An arginine in a loop next to a partly hydrophobic helix stood out at the binding site of this target, a helix-turn-helix transcriptional regulator from an unclassified Streptomyces. The binder was an antibody Fv. All structures were modeled, so every effect on binding is a prediction rather than a measurement.

Target sequence: MRYRLFQPQRLRMLMERTGDGSEVNIRALAKAAGVHSSRIGELLSGRQHTTSARIAEKVAARCGVDLLVLWVPAGRTTSSVAGPAAGAPGTTAVSR

Starting heavy and light chains: VH: EVQLVESGGGLVQPGGSLRLSCSASGFTFSKSAMHWVRQVPGKGLVWISFTNSDGSKTAYADSVRGRFIISRDNAKNTLYLEMNNLRGEDTAVYYCARQKYSHIDWGQGTLVTVSS VL: DIQLTQSPDSLAVSLGERATINCKSSQSVFRSKYQLNYLNWYQQRPGQPPRLLIHWGNFRASGVPDRFSGSGFGTDFTLTITSLQAEDVAIYYCQQGYSTVRTFGQGTKLEIK

Backbone model:
């Protein structure tokens, strides 16, 4: 299963202040996710939108949040609304 | 594991003073904003004070401004609330709270009773 | 300060049934930069500190059963509890994290009917 990054700005926010209050830079996040630093850079710039479930989970875990805070399942259709975080009726994402 | 342990509560006479402490562990205390929130027994939660991560900015509810002083010692991972000129309406459980994004993590609370 | 008004003040619901609690904010708590609503829900059982249930409007905290859900946008938010259990007897509070001054709703007492 693949996931799409909901928006780069949210990832940047969480990298500046993770769940434990520290920061994580591109290199450290790439190491935690098992990818090259260029992959994290592309997600932050918006040049890359999707990744595997394994990588998406590792990125979210390193940021100290649940998967759906950052990621939307790829191929999901959203009826005229932004992803699952804001205002999506009947959807409650698991957070961490 | 985030742990917040308040201490220093007790019985005090009107006009008296108390100093509350909150020992923090399980997170990077020096990078976290901290709050005090109180609850009169049987009543709702009321925010009373905030300090940013290095203590350079503080804020107070109007009901305590000028009487209560929030402070922190990042070397000891400890948050403080100095309470002066206490009144009967200050009787409450006082919670130490760590800011995490938009929400807060709660301690167990310490009871302050202001009574003659 | 941002005022939060909960409704109802109290409710009684039969075991296994659905409870709905509303929270209205005096101003929007949505930040468009992050597409997040800065509205949280807490449960407080008797004699215990508050426990986070929902943050950012609709994200469940770790360890919170899926019968708890949050919804809403901007100024209007709802906490829904399905399949009500005896351990859900508590007071529920909404709280905004939009401003430094954290304000709370007045609380909603949930009882078993």
């Amino acid at each position: 299963m693949r996931y799409r990054l909901f928006q780069p700005q949210r990832l940047r926010m969480l990298m500046e202040r993770t769940g434990d209050g520290s920061e994580v830079n591109i290199r450290a996040l790439a190491k935690a996710a098992g990818v090259h630093s260029s992959r994290i850079g592309e997600l932050l710039s918006g040049r890359q939108h999707t990744t595997s479930a394994r990588i998406a989970e590792k990125v979210a875990a390193r940021c100290g949040v649940d998967l759906l805070v950052l990621w939307v399942p790829a191929g999901r259709t959203t009826s005229s609304v932004a992803g699952p975080a804001a205002g999506a009726p009947g959807t409650t994402a698991v957070s961490r | 594991e985030v742990q917040l342990v308040e201490s220093g509560g007790g019985l005090v006479q009107p006009g008296g003073s108390l100093r509350l402490s909150c020992s923090a562990s399980g997170f990077t205390f020096s990078k976290s904003a901290m709050h005090w929130v109180r609850q009169v027994p049987g009543k709702g939660l009321v925010w009373i004070s905030f300090t940013n991560s290095d203590g350079s900015k503080t804020a107070y509810a109007d009901s305590v401004r000028g009487r209560f002083i929030i402070s922190r010692d990042n070397a000891k991972n400890t948050l403080y609330l100095e309470m002066n000129n206490l009144r009967g309406e200050d009787t409450a459980v006082y919670y130490c709270a760590r800011q995490k994004y938009s929400h807060i993590d709660w301690g167990q609370g310490t009871l302050v009773t202001v009574s003659s | 300060d941002i005022q939060l008004t909960q409704s109802p003040d109290s409710l009684a619901v039969s075991l296994g049934e659905r409870a709905t609690i509303n929270c209205k904010s005096s101003q929007s708590v949505f930040r468009s930069k992050y597409q997040l609503n800065y509205l949280n829900w807490y449960q407080q059982r008797p004699g215990q500190p508050p426990r986070l249930l929902i943050h950012w409007g609709n994200f469940r905290a770790s360890g919170v059963p899926d019968r708890f859900s949050g919804s809403g946008f901007g100024t209007d938010f709802t906490l829904t509890i399905t399949s009500l259990q005896a351990e859900d007897v508590a007071i529920y509070y909404c709280q905004q994290g939009y401003s430094t001054v954290r304000t709370f709703g007045q609380g909603t007492k949930l009882e078993i009917k």

Numbering is sequential along each chain, without an antibody scheme. Initially, heavy Lys31 used its backbone to hydrogen-bond to that arginine, target Arg17, while heavy Tyr101 lay against target Leu14, Thr18, Gly19 and Val65. Light Tyr34, Gln35 and Leu36 gathered around target Arg10, and light Trp56 and Phe59 met target Val69. Each step was compared with the parent sequence, the best design up to that point.

## Step 1: Light 30, 34 and 58

Tryptophan in place of light Phe30, leucine in place of light Tyr34 and serine in place of light Asn58 were together predicted to be severely damaging. No reliable binding pose emerged. Light Tyr34 had rested on target Met13 and hydrogen-bonded through its backbone to target Arg10, making it a plausible but unisolated cause.

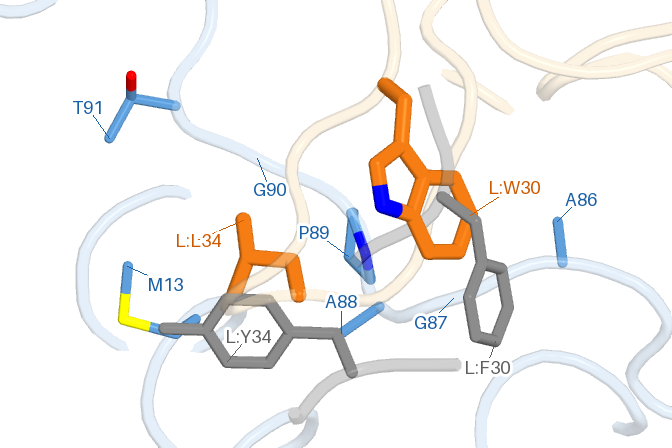
Leucine in place of light Tyr34 and tryptophan in place of light Phe30 (old gray, new orange), with target Met13 and Ala86 to Thr91 (blue). Dashes in these pictures mark polar contacts in a single prediction; the text follows the consensus of the predictions, so the two can differ.

## Step 2: Light 58

Alone, serine in place of light Asn58 was predicted to be tolerated, and the parent sequence stayed. The shorter side chain gave up a hydrogen bond to the backbone of target Ala85, suggesting that this bond contributed little.

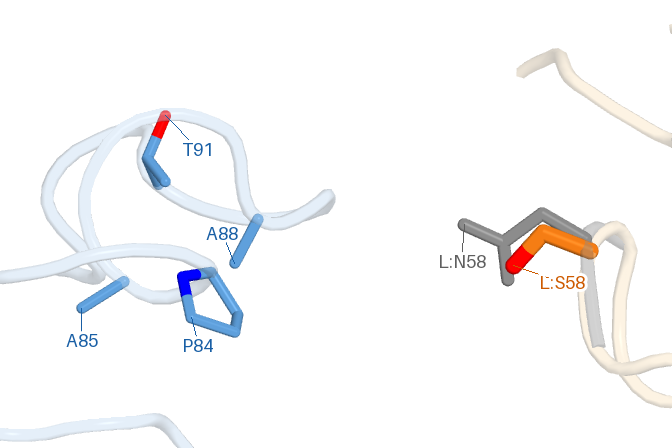
Serine in place of light Asn58, with target Pro84 and Ala85.

## Step 3: Heavy 33

Tyrosine in place of heavy Ala33 was predicted to be advantageous and entered the parent sequence. Alanine at this CDR-H1 position had only grazed target Arg17, whereas tyrosine lay against it. An aromatic ring offers a broad surface to arginine's long side chain, which may explain the gain.

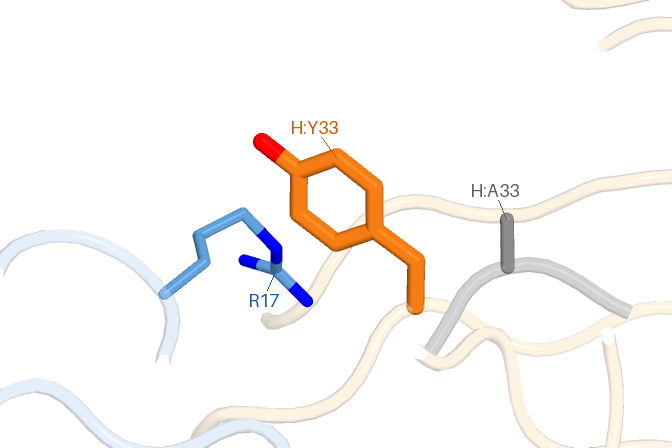
Tyrosine in place of heavy Ala33, with target Arg17.

## Step 4: Heavy 33

Proline in place of heavy Tyr33 was predicted to be neutral, so tyrosine remained. Proline still leaned on target Arg17, and hydrogen bonds appeared from heavy Thr28 to target Asp20 and from the heavy Gln99 backbone to target Arg17. Aromaticity therefore seemed optional here.

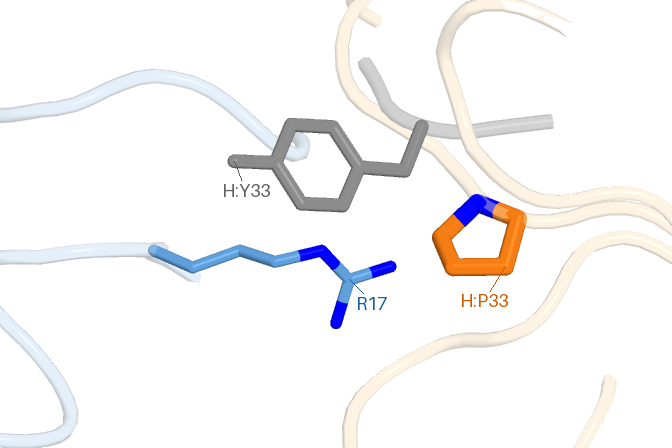
Proline in place of heavy Tyr33, with target Arg17.

## Step 5: Light 34

Asparagine in place of light Tyr34 was predicted to be highly damaging and was discarded. The tyrosine had covered target Gln9 and Met13 while its backbone bonded to target Arg10, but the variant could not be placed with confidence. A small polar amide probably could not replace the ring against this helix.

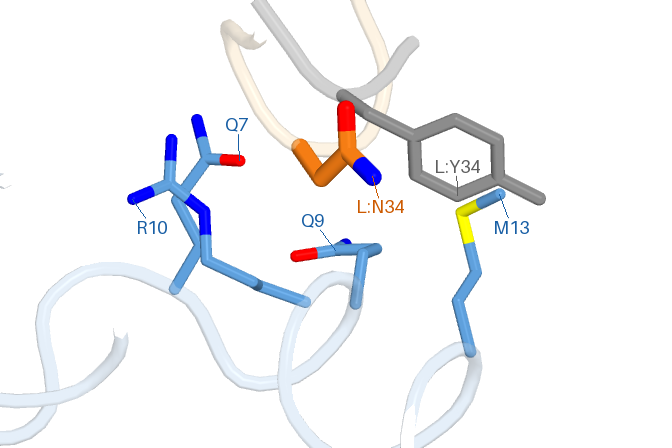
Asparagine in place of light Tyr34, with target Gln9, Arg10 and Met13.

## Step 6: Light 36

The prediction for proline in place of light Leu36 was severely damaging, and leucine stayed. It had lain along target Arg10, and no dependable pose formed without it. Proline restricts the backbone and lacks an amide hydrogen, so it may have distorted CDR-L1 besides removing that contact.

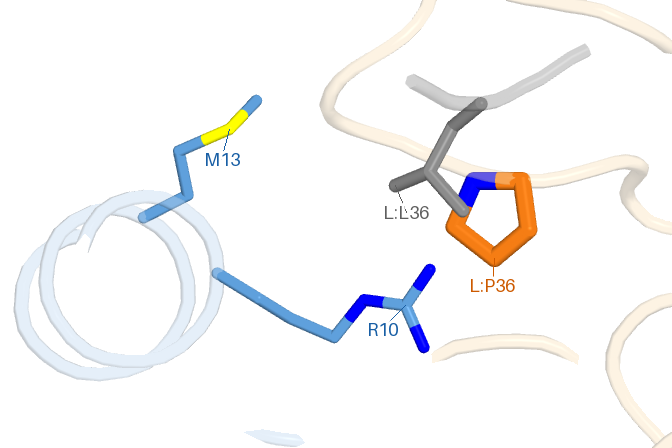
Proline in place of light Leu36, with target Arg10 and Met13.

## Step 7: Heavy 27 and 101, light 34

Tyrosine in place of heavy Phe27, serine in place of heavy Tyr101 and leucine in place of light Tyr34 were jointly predicted to be very damaging and were dropped. No trustworthy pose resulted. Heavy Phe27 had merely brushed target Asp20, but heavy Tyr101 had packed broadly and bonded to the backbones of target Arg17, Gly19 and Cys63. Losing that ring, the light Tyr34 ring or both was the likelier cause.

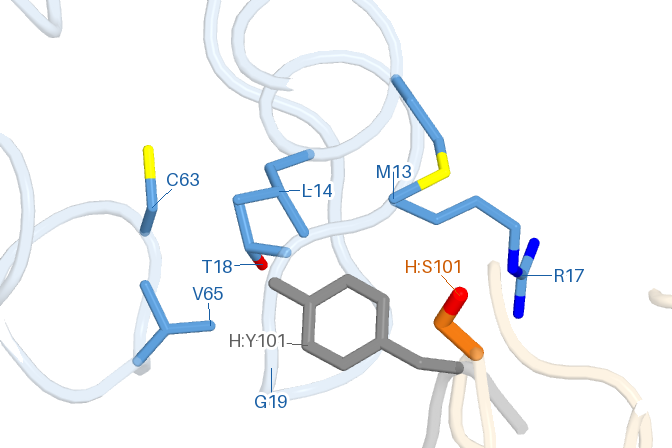
Serine in place of heavy Tyr101, laid onto the earlier pose, with target Leu14, Arg17, Gly19 and Cys63.

## Step 8: Light 58

Leucine in place of light Asn58 was predicted to be tolerated but was not adopted. Both residues only skimmed target Ala93, so polarity seemed to matter little at this CDR-L2 position.

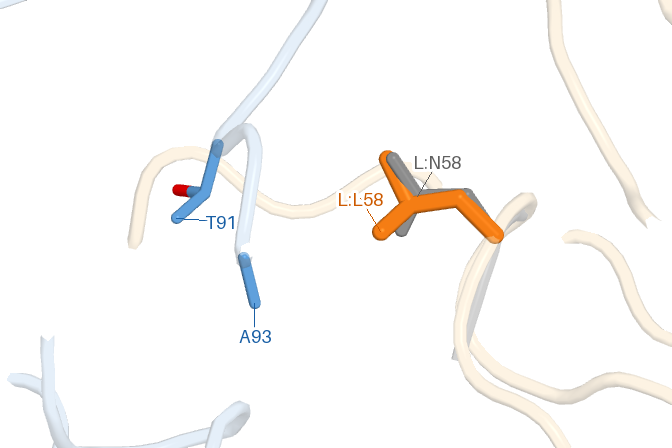
Leucine in place of light Asn58, with target Thr91 and Ala93 and the old binder laid onto the new pose.

## Step 9: Heavy 33 and 104, light 58

Combining proline in place of heavy Tyr33, lysine in place of heavy Ile104 and leucine in place of light Asn58 was predicted to be damaging, and none was kept. The Fv moved, breaking hydrogen bonds from heavy Lys31 to target Arg17 and from heavy Tyr101 to target Gly19 and Cys63. Proline and leucine had each been tolerated, which pointed to the combination or to an indirect effect of the lysine, itself without lasting target contact.

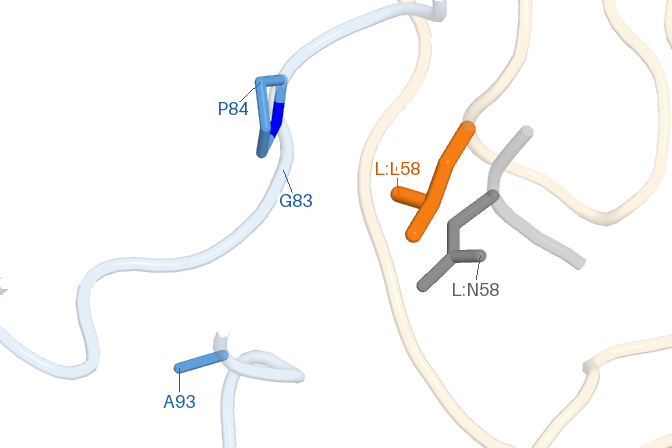
Leucine in place of light Asn58, with target Gly83, Pro84 and Ala93.

## Step 10: Heavy 101

Tryptophan in place of heavy Tyr101, predicted to be advantageous, was carried forward. This CDR-H3 residue still covered target Leu14, Thr18, Gly19 and Val65 and bonded to the target Arg17 backbone, but lost the bonds to target Gly19 and Cys63. Both it and heavy Tyr33 stopped packing against target Arg17, while heavy Thr28 regained a backbone bond to target Asp20. The larger indole's fit on a partly nonpolar patch may have outweighed the losses.

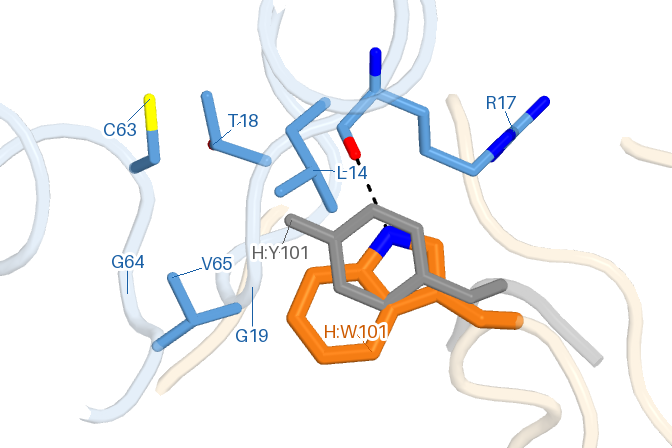
Tryptophan in place of heavy Tyr101, with target Leu14, Arg17, Thr18, Gly19 and Val65.

## Step 11: Light 35

Tyrosine in place of light Gln35 was predicted to be neutral, leaving the parent sequence unchanged. Contact with target Phe6 and the backbone bond to target Arg10 survived. Added packing and a hydrogen bond at target Pro84 brought no evident benefit.

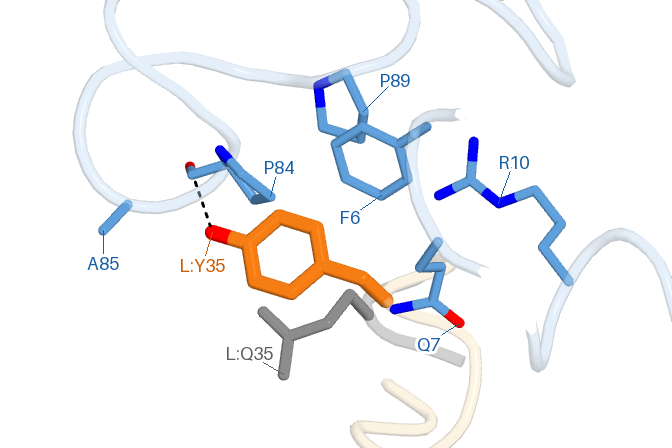
Tyrosine in place of light Gln35, with target Phe6, Arg10 and Pro84.

## Step 12: Heavy 33

Arginine in place of heavy Tyr33 was predicted to be tolerated, though tyrosine was retained. A faint contact with target Arg17 gave way to a positive charge close beside it, and light Phe73 reached target Gly87. The contacts did not explain why the expected repulsion cost so little.

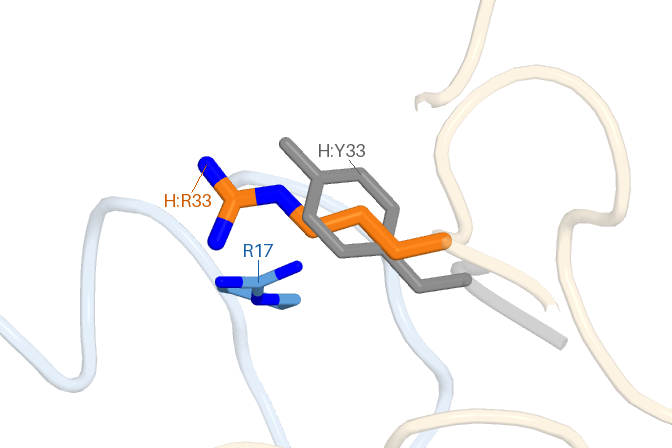
Arginine in place of heavy Tyr33, with target Arg17.

## Step 13: Heavy 32 and 99, light 35

Histidine in place of heavy Ser32, glutamate in place of heavy Gln99 and tyrosine in place of light Gln35 were together predicted to be advantageous, and all joined the parent sequence. Serine had grazed target Arg17 and Gly21, whereas histidine settled on target Asp20 and Gly21. Glutamate just reached the oppositely charged target Arg17, and tyrosine preserved the contacts with target Phe6 and Arg10.

The pose changed, bringing heavy Lys31 against target Gly21 and Ser22 but breaking the bonds from heavy Thr28 to target Asp20 and heavy Arg98 to target Gly19. No single mutation could be credited.

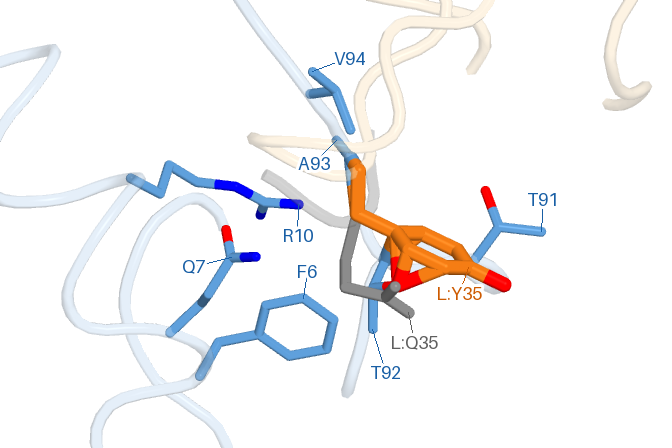
Tyrosine in place of light Gln35, with target Phe6, Gln7 and Arg10.

## Step 14: Light 60

With lysine in place of light Arg60, predicted binding was essentially unchanged, and arginine stayed. Arginine had made no consistent contact, and lysine only brushed target Asp66 in an altered pose, as suits a conservative swap at the periphery.

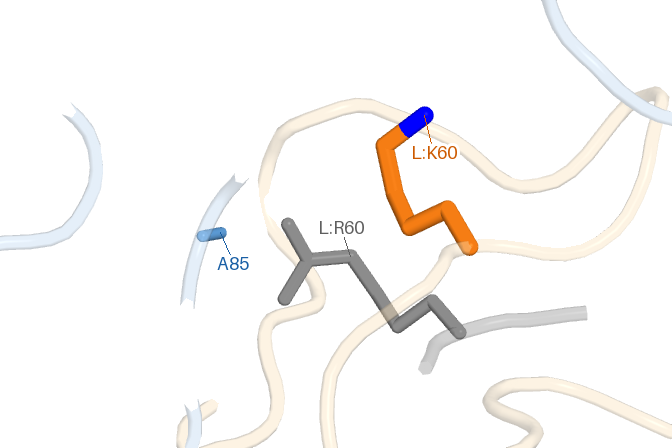
Lysine in place of light Arg60, with target Ala85.

## Step 15: Heavy 33, light 31 and 38

Tryptophan in place of heavy Tyr33, asparagine in place of light Arg31 and leucine in place of light Tyr38 were predicted to be severely damaging as a set and were rejected. Heavy 33 loosened from target Arg17, light 38 lost a faint touch on target Met13, and light 31 remained unengaged. Heavy Trp101 slid from target Leu14 and Thr18 toward Met13 and Arg17. That displacement may explain the loss, but its source was not isolated.

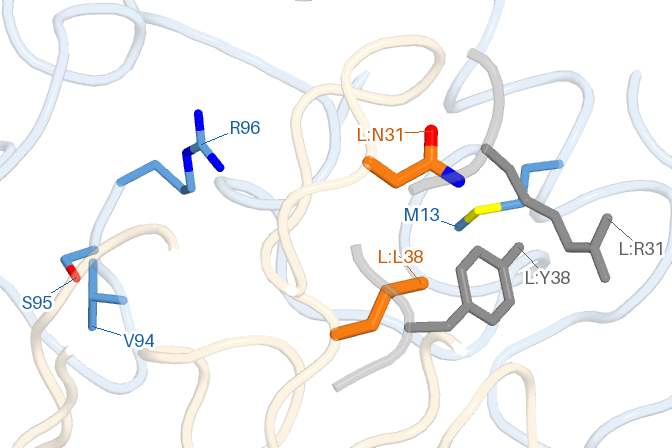
Leucine in place of light Tyr38 and asparagine in place of light Arg31, with target Met13 and Val94 to Arg96.

## Step 16: Light 30, 36 and 58

Together, leucine in place of light Phe30, isoleucine in place of light Leu36 and leucine in place of light Asn58 were predicted to be highly damaging, and the parent sequence stood. Light 30 stayed unengaged, light 36 still met target Arg10 and Met13, and light 58 grazed target Val94 instead of Gly90. The Fv shifted and heavy Lys31 left target Ser22, changes that hardly explained so large a drop.

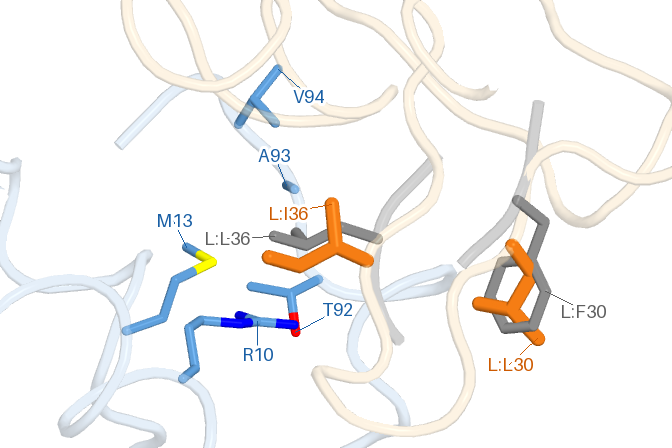
Isoleucine in place of light Leu36 and leucine in place of light Phe30, with target Arg10 and Met13.

## Step 17: Light 36

By itself, isoleucine in place of light Leu36 was predicted to be severely damaging and was not kept. It could thus have accounted for the previous result. Contacts with target Arg10 and Met13 persisted, although the pose moved. Isoleucine branches nearer the backbone and, like proline, may have disturbed the shape of CDR-L1.

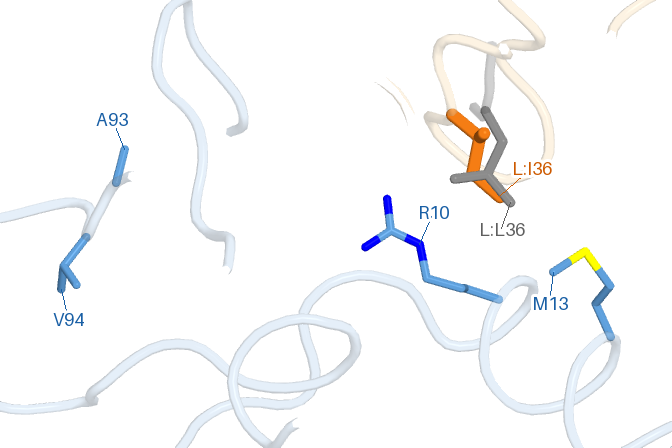
Isoleucine in place of light Leu36, with target Arg10 and Met13.

## Step 18: Heavy 100

Asparagine in place of heavy Lys100 was predicted to be damaging, so lysine remained. Lysine had rested on target Gly19, whereas asparagine scarcely reached target Thr18 and Gly19. As the Fv moved, heavy Arg98 regained its bond to target Gly19, but heavy Lys31 left target Ser22 and heavy His32 left target Asp20. Lysine's longer chain probably helped seat the heavy loops.

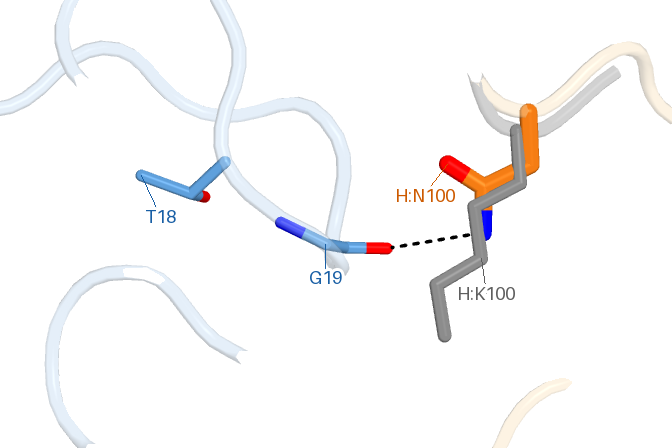
Asparagine in place of heavy Lys100, with target Thr18 and Gly19.

## The design and the site

The best design came from step 13 and carried heavy His32, Tyr33, Glu99 and Trp101 with light Tyr35. It was predicted to be far better than the start, with moderate confidence in the modeled interface.

Final heavy and light chains: VH: EVQLVESGGGLVQPGGSLRLSCSASGFTFSKHYMHWVRQVPGKGLVWISFTNSDGSKTAYADSVRGRFIISRDNAKNTLYLEMNNLRGEDTAVYYCAREKWSHIDWGQGTLVTVSS VL: DIQLTQSPDSLAVSLGERATINCKSSQSVFRSKYYLNYLNWYQQRPGQPPRLLIHWGNFRASGVPDRFSGSGFGTDFTLTITSLQAEDVAIYYCQQGYSTVRTFGQGTKLEIK

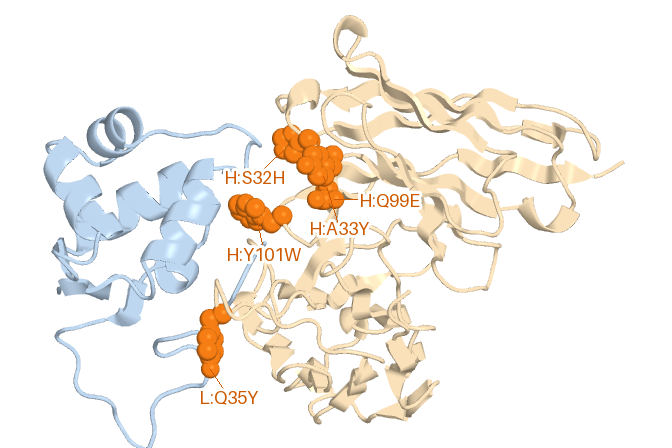
The final complex, with the target pale blue, the binder pale orange and side chains that differ from the start as orange spheres.

The predictions favored a grip on two neighboring surfaces. Around target Leu14, Val65 and the Arg17 to Ser22 loop, they preferred a large aromatic at heavy 101, tryptophan over tyrosine, and lysine over the shorter asparagine at heavy 100. Heavy Lys31 and His32 lined that loop, although histidine was tested only alongside heavy Glu99 and light Tyr35. At heavy 33, tyrosine beat alanine, but proline and arginine each matched tyrosine.

Around target Arg10 and Met13, the predictions favored tyrosine at light 34 and specifically leucine at light 36, with the backbones of light 34 and 35 bonding to the arginine. Light Trp56 and Phe59 covered target Val69 but were never varied. The models argued against shrinking light Tyr34, placing proline or isoleucine at light 36, or displacing heavy Trp101, and gave no clear reward for extra contacts with the target's C-terminal tail.